The target was a DUF2829 domain-containing protein.

Target sequence: MGMGRKGEDGDTASEDQTVVGPATFGLDFGDALRALKRGERVCRAGWNGKSMWLAKTPGSIVPATAASRTGALLAYVEAESVEEVRILPHIDMRAADGSLVIGWLASQTDMLAEDWMIVPADAA

Starting nanobody (VHH), numbered sequentially along the chain: QLQLVESGGGLVQAGGSLRLSCTASGSVEAQGWFRQGPGKEREFVAYIRLRGGSTYYADSVKGRFTISRDNAKNTLYLQMNSLKSEDTAVYYCAARDYFNPNYQVWGKGTRVTVSS

Structure prediction before any mutation:
Amino acid sequence: MGMGRKGEDGDTASEDQTVVGPATFGLDFGDALRALKRGERVCRAGWNGKSMWLAKTPGSIVPATAASRTGALLAYVEAESVEEVRILPHIDMRAADGSLVIGWLASQTDMLAEDWMIVPADAA
Amino acid sequence: QLQLVESGGGLVQAGGSLRLSCTASGSVEAQGWFRQGPGKEREFVAYIRLRGGSTYYADSVKGRFTISRDNAKNTLYLQMNSLKSEDTAVYYCAARDYFNPNYQVWGKGTRVTVSS
């Protein structure tokens, strides 16, 4: 079997030269959710390079003493008189301006979109 | 196994044009182009979903590149106009398999060099 033909090395390297793996582009929201559950970051192609992406944050148990003075966690601790707070898993967004939004809310447009993509790990 | 063959890369002066082609050996759900420049990470360029024909572009190429597909030839094209030195990269075709759309296949790439 010959290597190095006209049309360059890409055409003649090996019959098994392709990389096969899970889909990373043109995804629907179900696929994006599965990717999030695997620990991957996702974005929409239509977000147009604004460095916006989503990631899942695992749930946690935090001590009541870690509550901030004015946050919702403090209000909960005071209202419930607990020593620990269980925080459920949630999806968070790196917003276009670089801020992190805790608790991303999917619009119906997001849920019905078919332009979801996986953000490569090397981008981090 | 689905295979992708890219062609059309080459050396071109800034401001010039090239057209890349990517022929798939079987049915695809979506097909697109990614690129990796020297010392850079691979980045999204453009893709098309076959159902509905929707196209998507990275901001860096919008207005200069046009993605299209000839469904009869099972071939994806990328028309690259107004090329800049920062477009220098190996361009990789990627496709989602129609019968196993959770699978993605990459081509071996075609090199584009834009000289100033």

All structures and binding outcomes described here were computed, and none was measured in the lab.

## Variant 1: R49→N

Binder R49, in CDR2, formed a salt bridge with target E114 and a hydrogen bond to the backbone of target G26. With R49→N, predicted binding held about level.

The shorter asparagine only grazed E114, and a salt bridge between binder R96 and target D31 also disappeared. The contacts did not explain why these losses cost so little. The starting design remained the incumbent, the best design so far and the base for the next change.

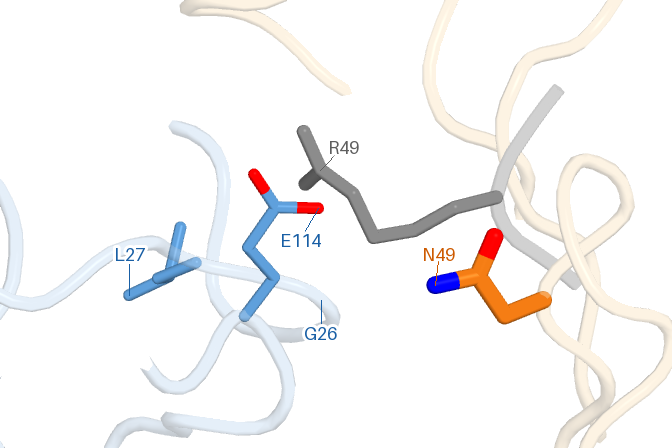
R49→N near target G26, L27 and E114, with the old side chain gray, the new one orange and target residues blue. The close-ups each come from a single predicted structure, whose polar contacts are dashed; the text counts only contacts that most of the models share.

## Variant 2: R51→H

Binder R51, also in CDR2, made its own salt bridge with target E114. Given R51→H, the variant was expected to roughly equal the incumbent in binding.

Histidine, usually uncharged, found no lasting contact with the target. This suggested that the bridge was dispensable, perhaps because binder R49 already paired with the same glutamate. The change was not kept.

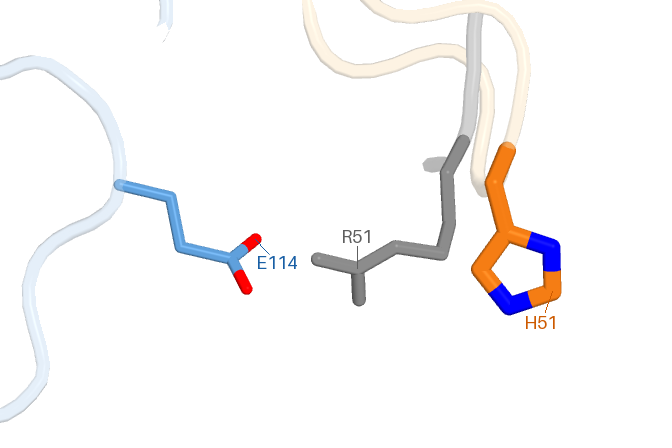
R51→H beside target E114.

## Variant 3: A30→V + Y103→T

Binder A30, in CDR1, rested against target F25, while Y103, in CDR3, lay against target V20. The A30→V + Y103→T variant's predicted affinity increased, and it became the incumbent.

V30 still met F25, whereas T103 only skimmed target V20 through A23. Binder R49 gained a hydrogen bond to the backbone of target E114, and binder R51 lost its salt bridge. Valine may have filled the space beside the F25 ring better, but this variant alone could not separate the two changes.

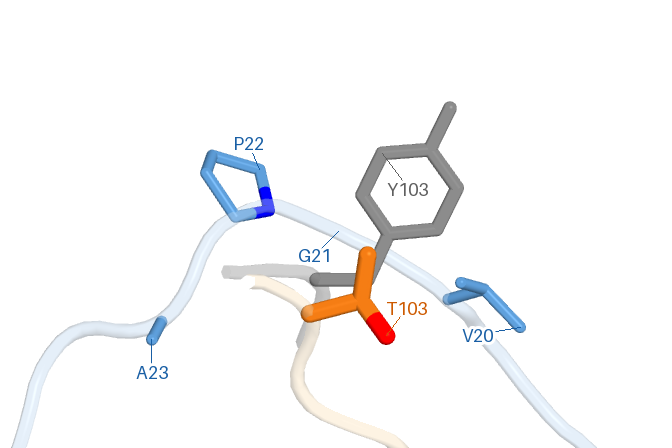
Y103→T beside target V20, G21, P22 and A23.

## Variant 4: Q104→F

Binder Q104, in CDR3, paired its backbone with that of target G21, lay along target A23 through F25, and hydrogen-bonded to both the backbone and side chain of T24. The computed binding call for Q104→F was a loss.

Phenylalanine kept the backbone pairing and touched target P22, A23 and F25, but the bonds to T24 vanished, as did some packing elsewhere. A nonpolar ring apparently could not replace a hydrogen-bonding group here. Glutamine stayed.

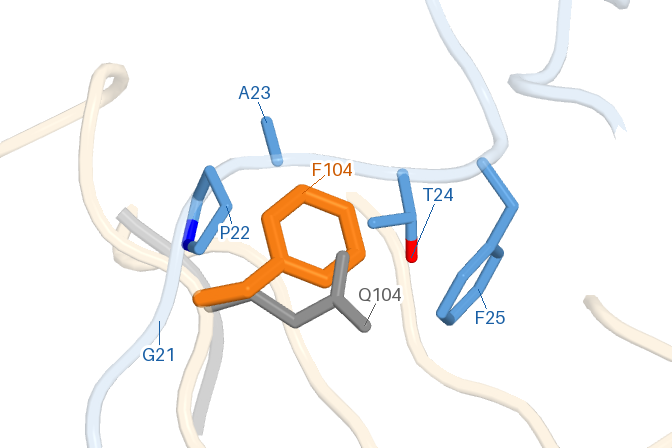
Q104→F along target G21 through F25.

## Variant 5: R96→I

Binder R96, near the start of CDR3, leaned on target A23 and F25 and hydrogen-bonded to the target backbone at F25 and G26. In the prediction, R96→I seemed to leave affinity intact.

Isoleucine preserved the packing without the hydrogen bonds, and binder K108 picked up a contact with target D16. Covering A23 and F25 may therefore have been this position's main contribution. The incumbent kept its arginine.

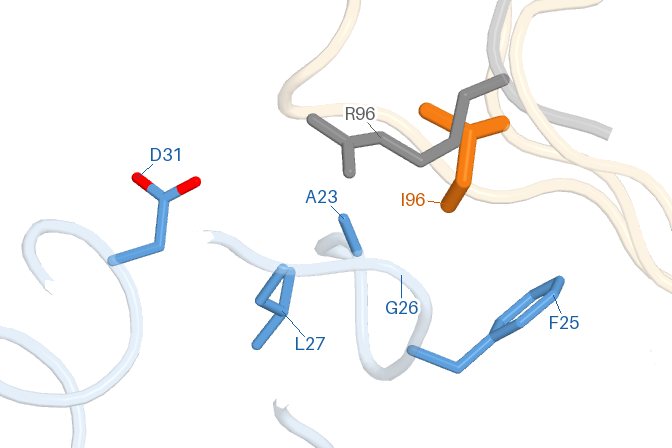
R96→I with target A23, F25, G26 and D31.

## Variant 6: Y47→V + N102→D

Binder Y47, at the edge of CDR2, covered target F25, G26 and D115. N102, in CDR3, paired backbone to backbone with target A23. Under Y47→V + N102→D, modelled binding worsened.

V47 reached only F25, and binder F34 lost contact with target M117. D102 kept the backbone bond but brought a negative charge near target D31. Reduced packing, charge repulsion or both could have been responsible, and neither change was carried forward.

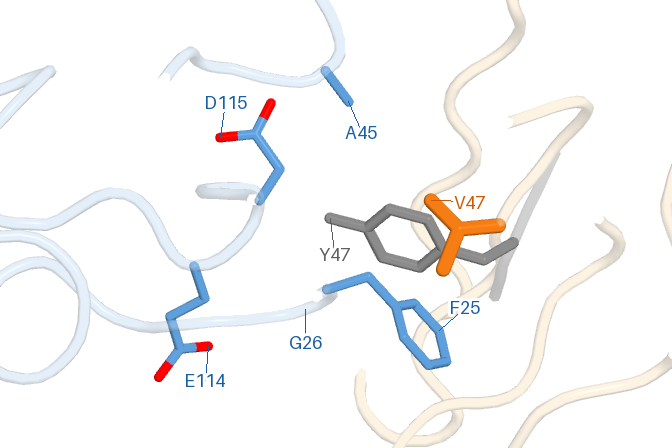
Y47→V with target F25, G26, A45 and D115.

## Variant 7: T103→Y

Binder T103 made only glancing contact with target V20 through A23. Given T103→Y, which restored the starting residue, the variant was expected to match the incumbent.

Tyrosine settled against V20 again, while binder Y47 lost contact with target D115. This variant differed from the start only by A30→V, so it pointed to valine as the source of the predicted gain in variant 3. The incumbent retained T103.

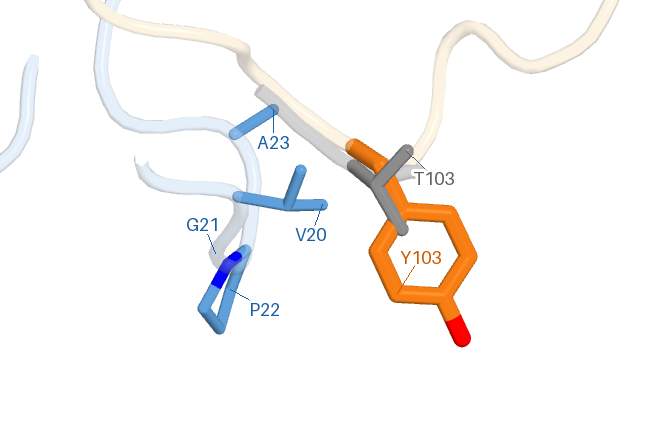
T103→Y beside target V20, G21, P22 and A23.

## Variant 8: Y47→F

Y47→F removed just the hydroxyl from the binder ring that lay over target F25, G26 and D115. The variant's computed affinity for the target increased.

Phenylalanine kept those contacts and added target A45 and M117, although binder E41 and K108 lost contacts elsewhere. A hydroxyl is costly to bury without a hydrogen-bond partner, so its removal plausibly let the ring settle into this largely nonpolar patch. F47 joined V30 and T103 in the new incumbent.

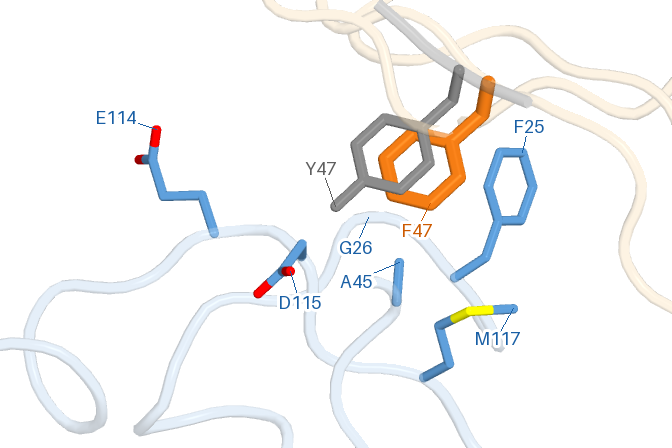
Y47→F among target F25, G26, A45, D115 and M117.

## Variant 9: R49→Y

Binder R49 now hydrogen-bonded to the backbones of target G26 and E114, besides forming its salt bridge with E114. The predicted binding call for R49→Y was a loss.

Tyrosine bonded to both backbones and lay against both residues, but it could not form the salt bridge. Lost charge or an awkward fit of the ring may have mattered. Charge alone was an incomplete explanation, since neutral asparagine had been tolerated in the starting design. Arginine stayed.

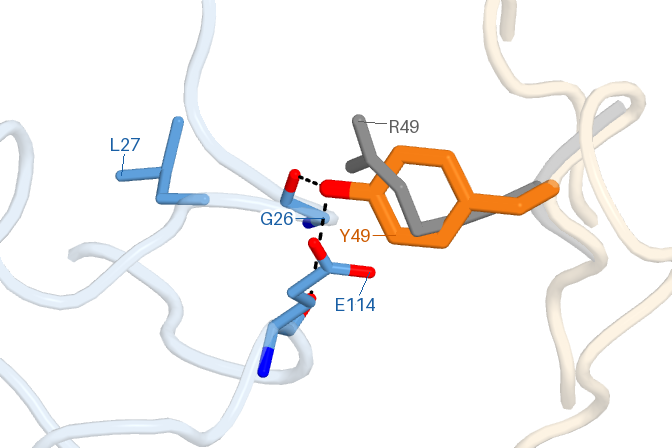
R49→Y near target G26, L27 and E114, with the old binder laid onto the new pose.

## Variant 10: V30→Q

In the incumbent, binder V30 nestled against target F25 and G26. V30→Q seemed to diminish modelled affinity.

Glutamine stayed against G26 and gained a hydrogen bond to its backbone, but it gave up F25, and binder F47 lost target A45. The new polar bond was probably worth less than compact nonpolar packing against the F25 ring. Valine was retained.

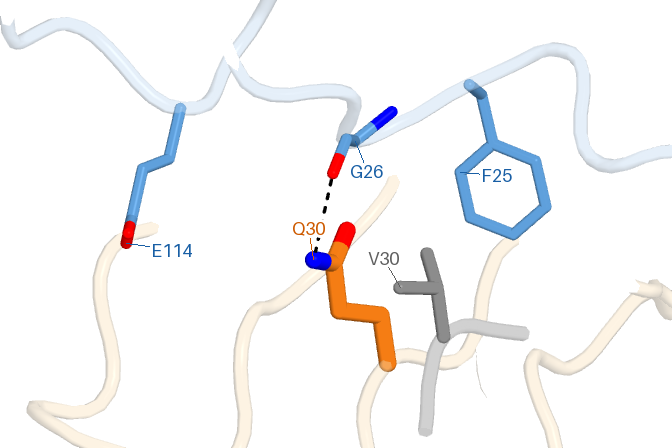
V30→Q beside target F25, G26 and E114.

## Variant 11: N102→D

Binder N102 held target A23 through a hydrogen bond between their backbones. With N102→D made on its own, predicted binding held.

The backbone bond survived, and the aspartate's proximity to target D31 carried no evident penalty. This made Y47→V the likelier cause of the loss in variant 6, although the incumbent had changed at position 47 since then. The aspartate was not adopted.

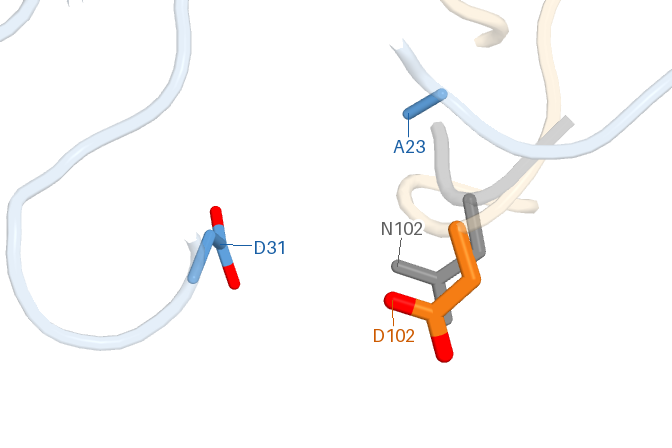
N102→D with target A23 and D31.

## Variant 12: N102→R

N102→R placed the opposite charge at the same binder position, whose backbone paired with target A23. The variant was expected to bind about as well as the incumbent.

Arginine kept that pairing while approaching the like charge of target R34, and binder R96 lost its packing against target F25. Tolerance of either charge suggested that position 102 worked mainly through its backbone. The incumbent was unchanged.

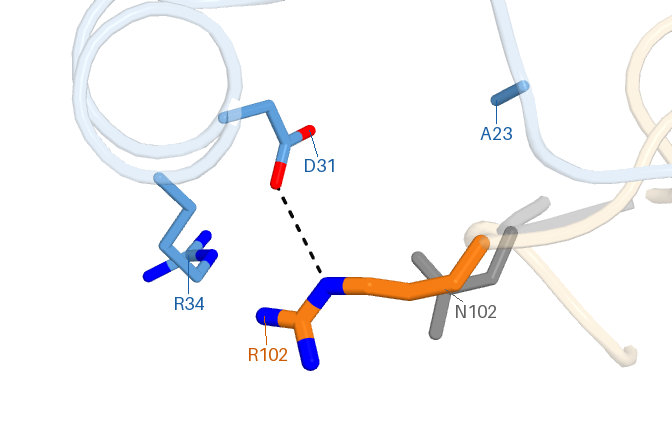
N102→R with target A23, D31 and R34.

## Variant 13: R49→N + Q104→V

Binder R49 engaged target G26 and E114, while Q104 lay along target A23 through F25 and hydrogen-bonded to G21 and T24. The R49→N + Q104→V variant's predicted affinity decreased.

N49 offered only a hydrogen bond to E114. V104 kept the backbone pairing with G21 but, like phenylalanine earlier, lost the bonds to T24. That resemblance fitted a need for a polar group at 104, though the loss could not be assigned to either change alone. Both were dropped.

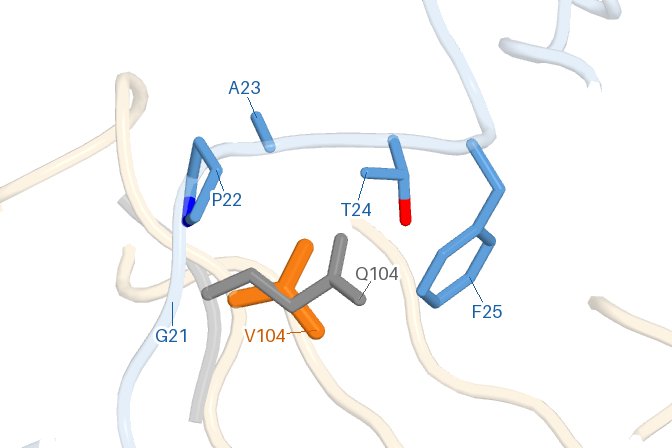
Q104→V along target G21 through F25.

## Variant 14: G32→R + R49→G

Binder G32, on the strand just after CDR1, scarcely reached target F25, while R49 held target G26 and E114. The computed binding call for G32→R + R49→G was a large loss.

The binder could not be placed reliably on the target, so no new contacts could be trusted. Arginine at 32 might have crowded F25, and glycine at 49 removed the side chain that paired with E114, but their shares in the loss were unknown. The incumbent stood.

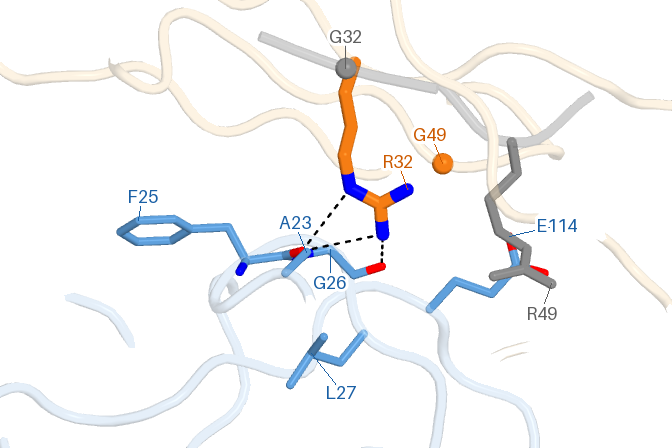
G32→R + R49→G with target A23, F25, G26, L27 and E114.

## Variant 15: G32→I

Binder G32, lacking a side chain, made only faint contact with target F25. In the prediction, G32→I seemed to diminish affinity greatly.

Isoleucine did press against F25, but binder F34 lost its own contact with that ring. Binder Y56 newly touched target G46. The likely reading was that glycine left room for F25 to sit against the nanobody, and a bulky side chain took that room away. Crowding would also fit variant 14. Glycine stayed.

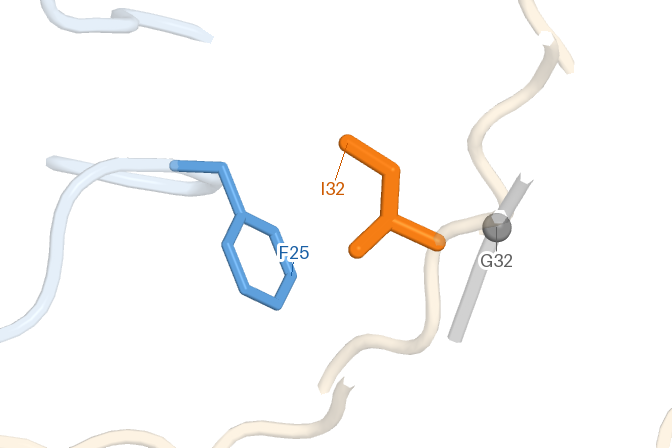
G32→I beside target F25.

## Variant 16: Q104→D

Binder Q104 still paired with target G21, lay along A23 through F25, and bonded to the backbone and side chain of T24. With Q104→D, predicted binding improved, and the variant became the incumbent.

Aspartate kept the G21 pairing, the packing against A23 and F25, and the bond to the T24 backbone, while losing the bond to its side chain. Binder T103 closed onto target V20, although a few contacts elsewhere lapsed. A short carboxylate is well suited to accepting a backbone NH hydrogen bond, which could explain its advantage over flexible glutamine and over phenylalanine and valine, whose side chains offered no such acceptor.

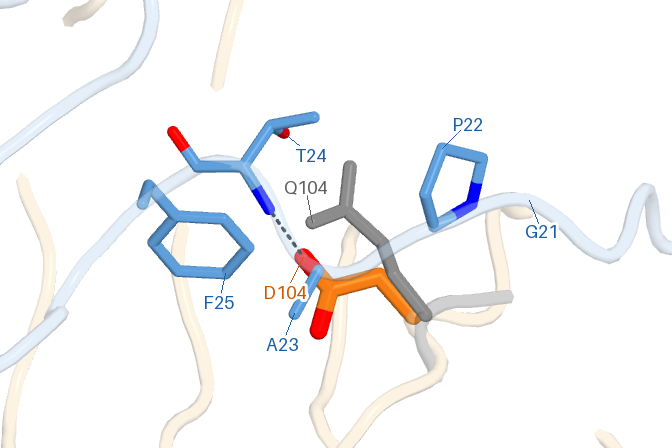
Q104→D along target G21 through F25.

## Variant 17: F47→Y + T103→Y

Binder F47 covered target F25, G26, A45 and D115, and T103 rested on target V20. Given F47→Y + T103→Y, which restored two starting residues, the variant was expected to fall short of the incumbent.

Y47 lost D115, Y103 kept V20, and new hydrogen bonds elsewhere, including one between binder D59 and target N48, did not compensate. Variants 7 and 8 made the hydroxyl at 47 the stronger suspect, though neither change was isolated in this background. Neither was kept.

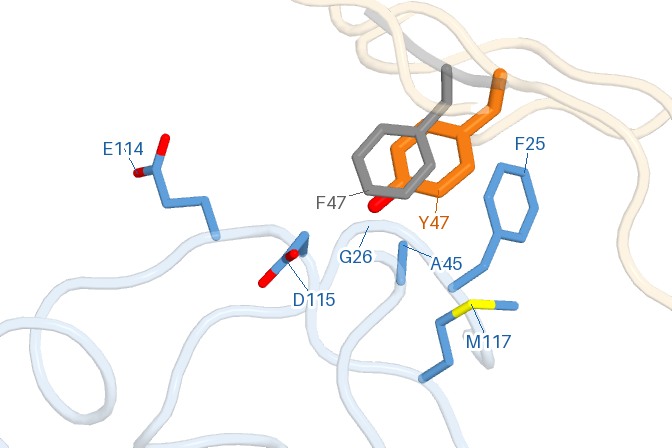
F47→Y among target F25, G26, A45, D115 and M117.

## Variant 18: R49→S

Binder R49 lay against target E114, formed a salt bridge with it, and hydrogen-bonded to the backbone of target G26. The R49→S variant's modelled affinity decreased.

Serine made no persistent contact with the target, and a new contact between binder Y56 and target A45 did not make up the difference. Serine was probably too short to reach E114, which even asparagine had brushed in variant 1. Arginine was retained.

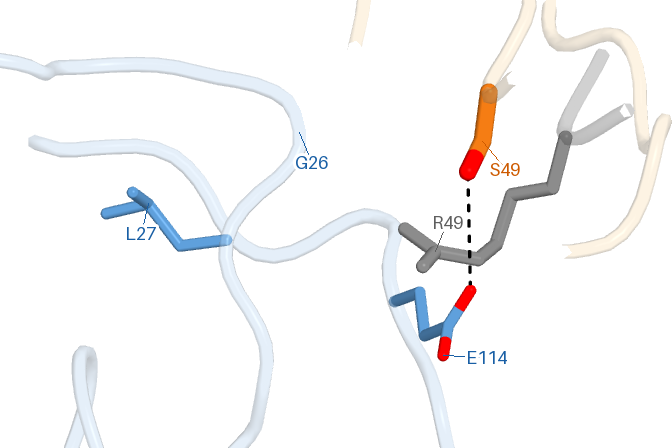
R49→S near target G26, L27 and E114.

## Variant 19: F47→Y + R49→N

Binder F47 spanned target F25, G26, A45 and D115, while nearby R49 bridged target G26 and E114. The predicted binding call for F47→Y + R49→N was a loss.

Y47 no longer reached A45, which binder Y56 touched instead. N49 hydrogen-bonded to E114 but lacked both the salt bridge and the bond to G26. The result agreed with the earlier preference for phenylalanine at 47, while asparagine's share remained uncertain. The incumbent stood.

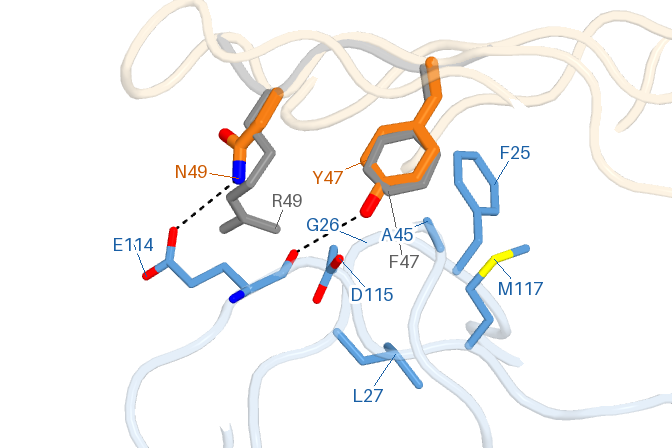
F47→Y + R49→N with target F25, G26, A45, E114 and D115.

## The resulting design and the target's preferences

The best design overall was variant 16, carrying A30→V + Y47→F + Y103→T + Q104→D. Its predicted binding was far better than that of the start, although confidence in the modelled interface was only moderate.

Final sequence: QLQLVESGGGLVQAGGSLRLSCTASGSVEVQGWFRQGPGKEREFVAFIRLRGGSTYYADSVKGRFTISRDNAKNTLYLQMNSLKSEDTAVYYCAARDYFNPNTDVWGKGTRVTVSS

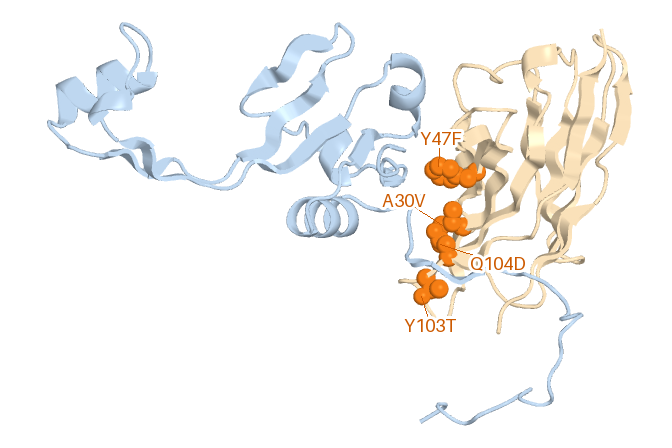
The whole final complex, with the target pale blue, the binder pale orange and the side chains that differ from the start as orange spheres.

The predictions favored a close, largely nonpolar seat for target F25, lined by binder V30, F34, F47 and A94, with F34 and F44 also covering target M117. Position 30 did best with compact valine and position 47 with an aromatic ring lacking a hydroxyl. Position 32 did best as glycine, apparently because it left space for the target's ring.

They also favored a CDR3 laid along the target's backbone, with binder N102, D104 and W106 pairing with target A23, G21 and V19, respectively. Position 104 preferred a polar side chain able to bond to the backbone of target T24, and aspartate was the best of those tried. At binder position 49, arginine was the safest choice for reaching target G26 and E114, although asparagine was tolerated in the starting design. Binder positions 51, 96, 102 and 103 accepted the single changes tried there.

Above all, the predictions argued against bulk at binder position 32. They also disfavored glutamine at 30, a hydroxyl or a much smaller residue at 47, serine or tyrosine at 49, and nonpolar side chains at 104.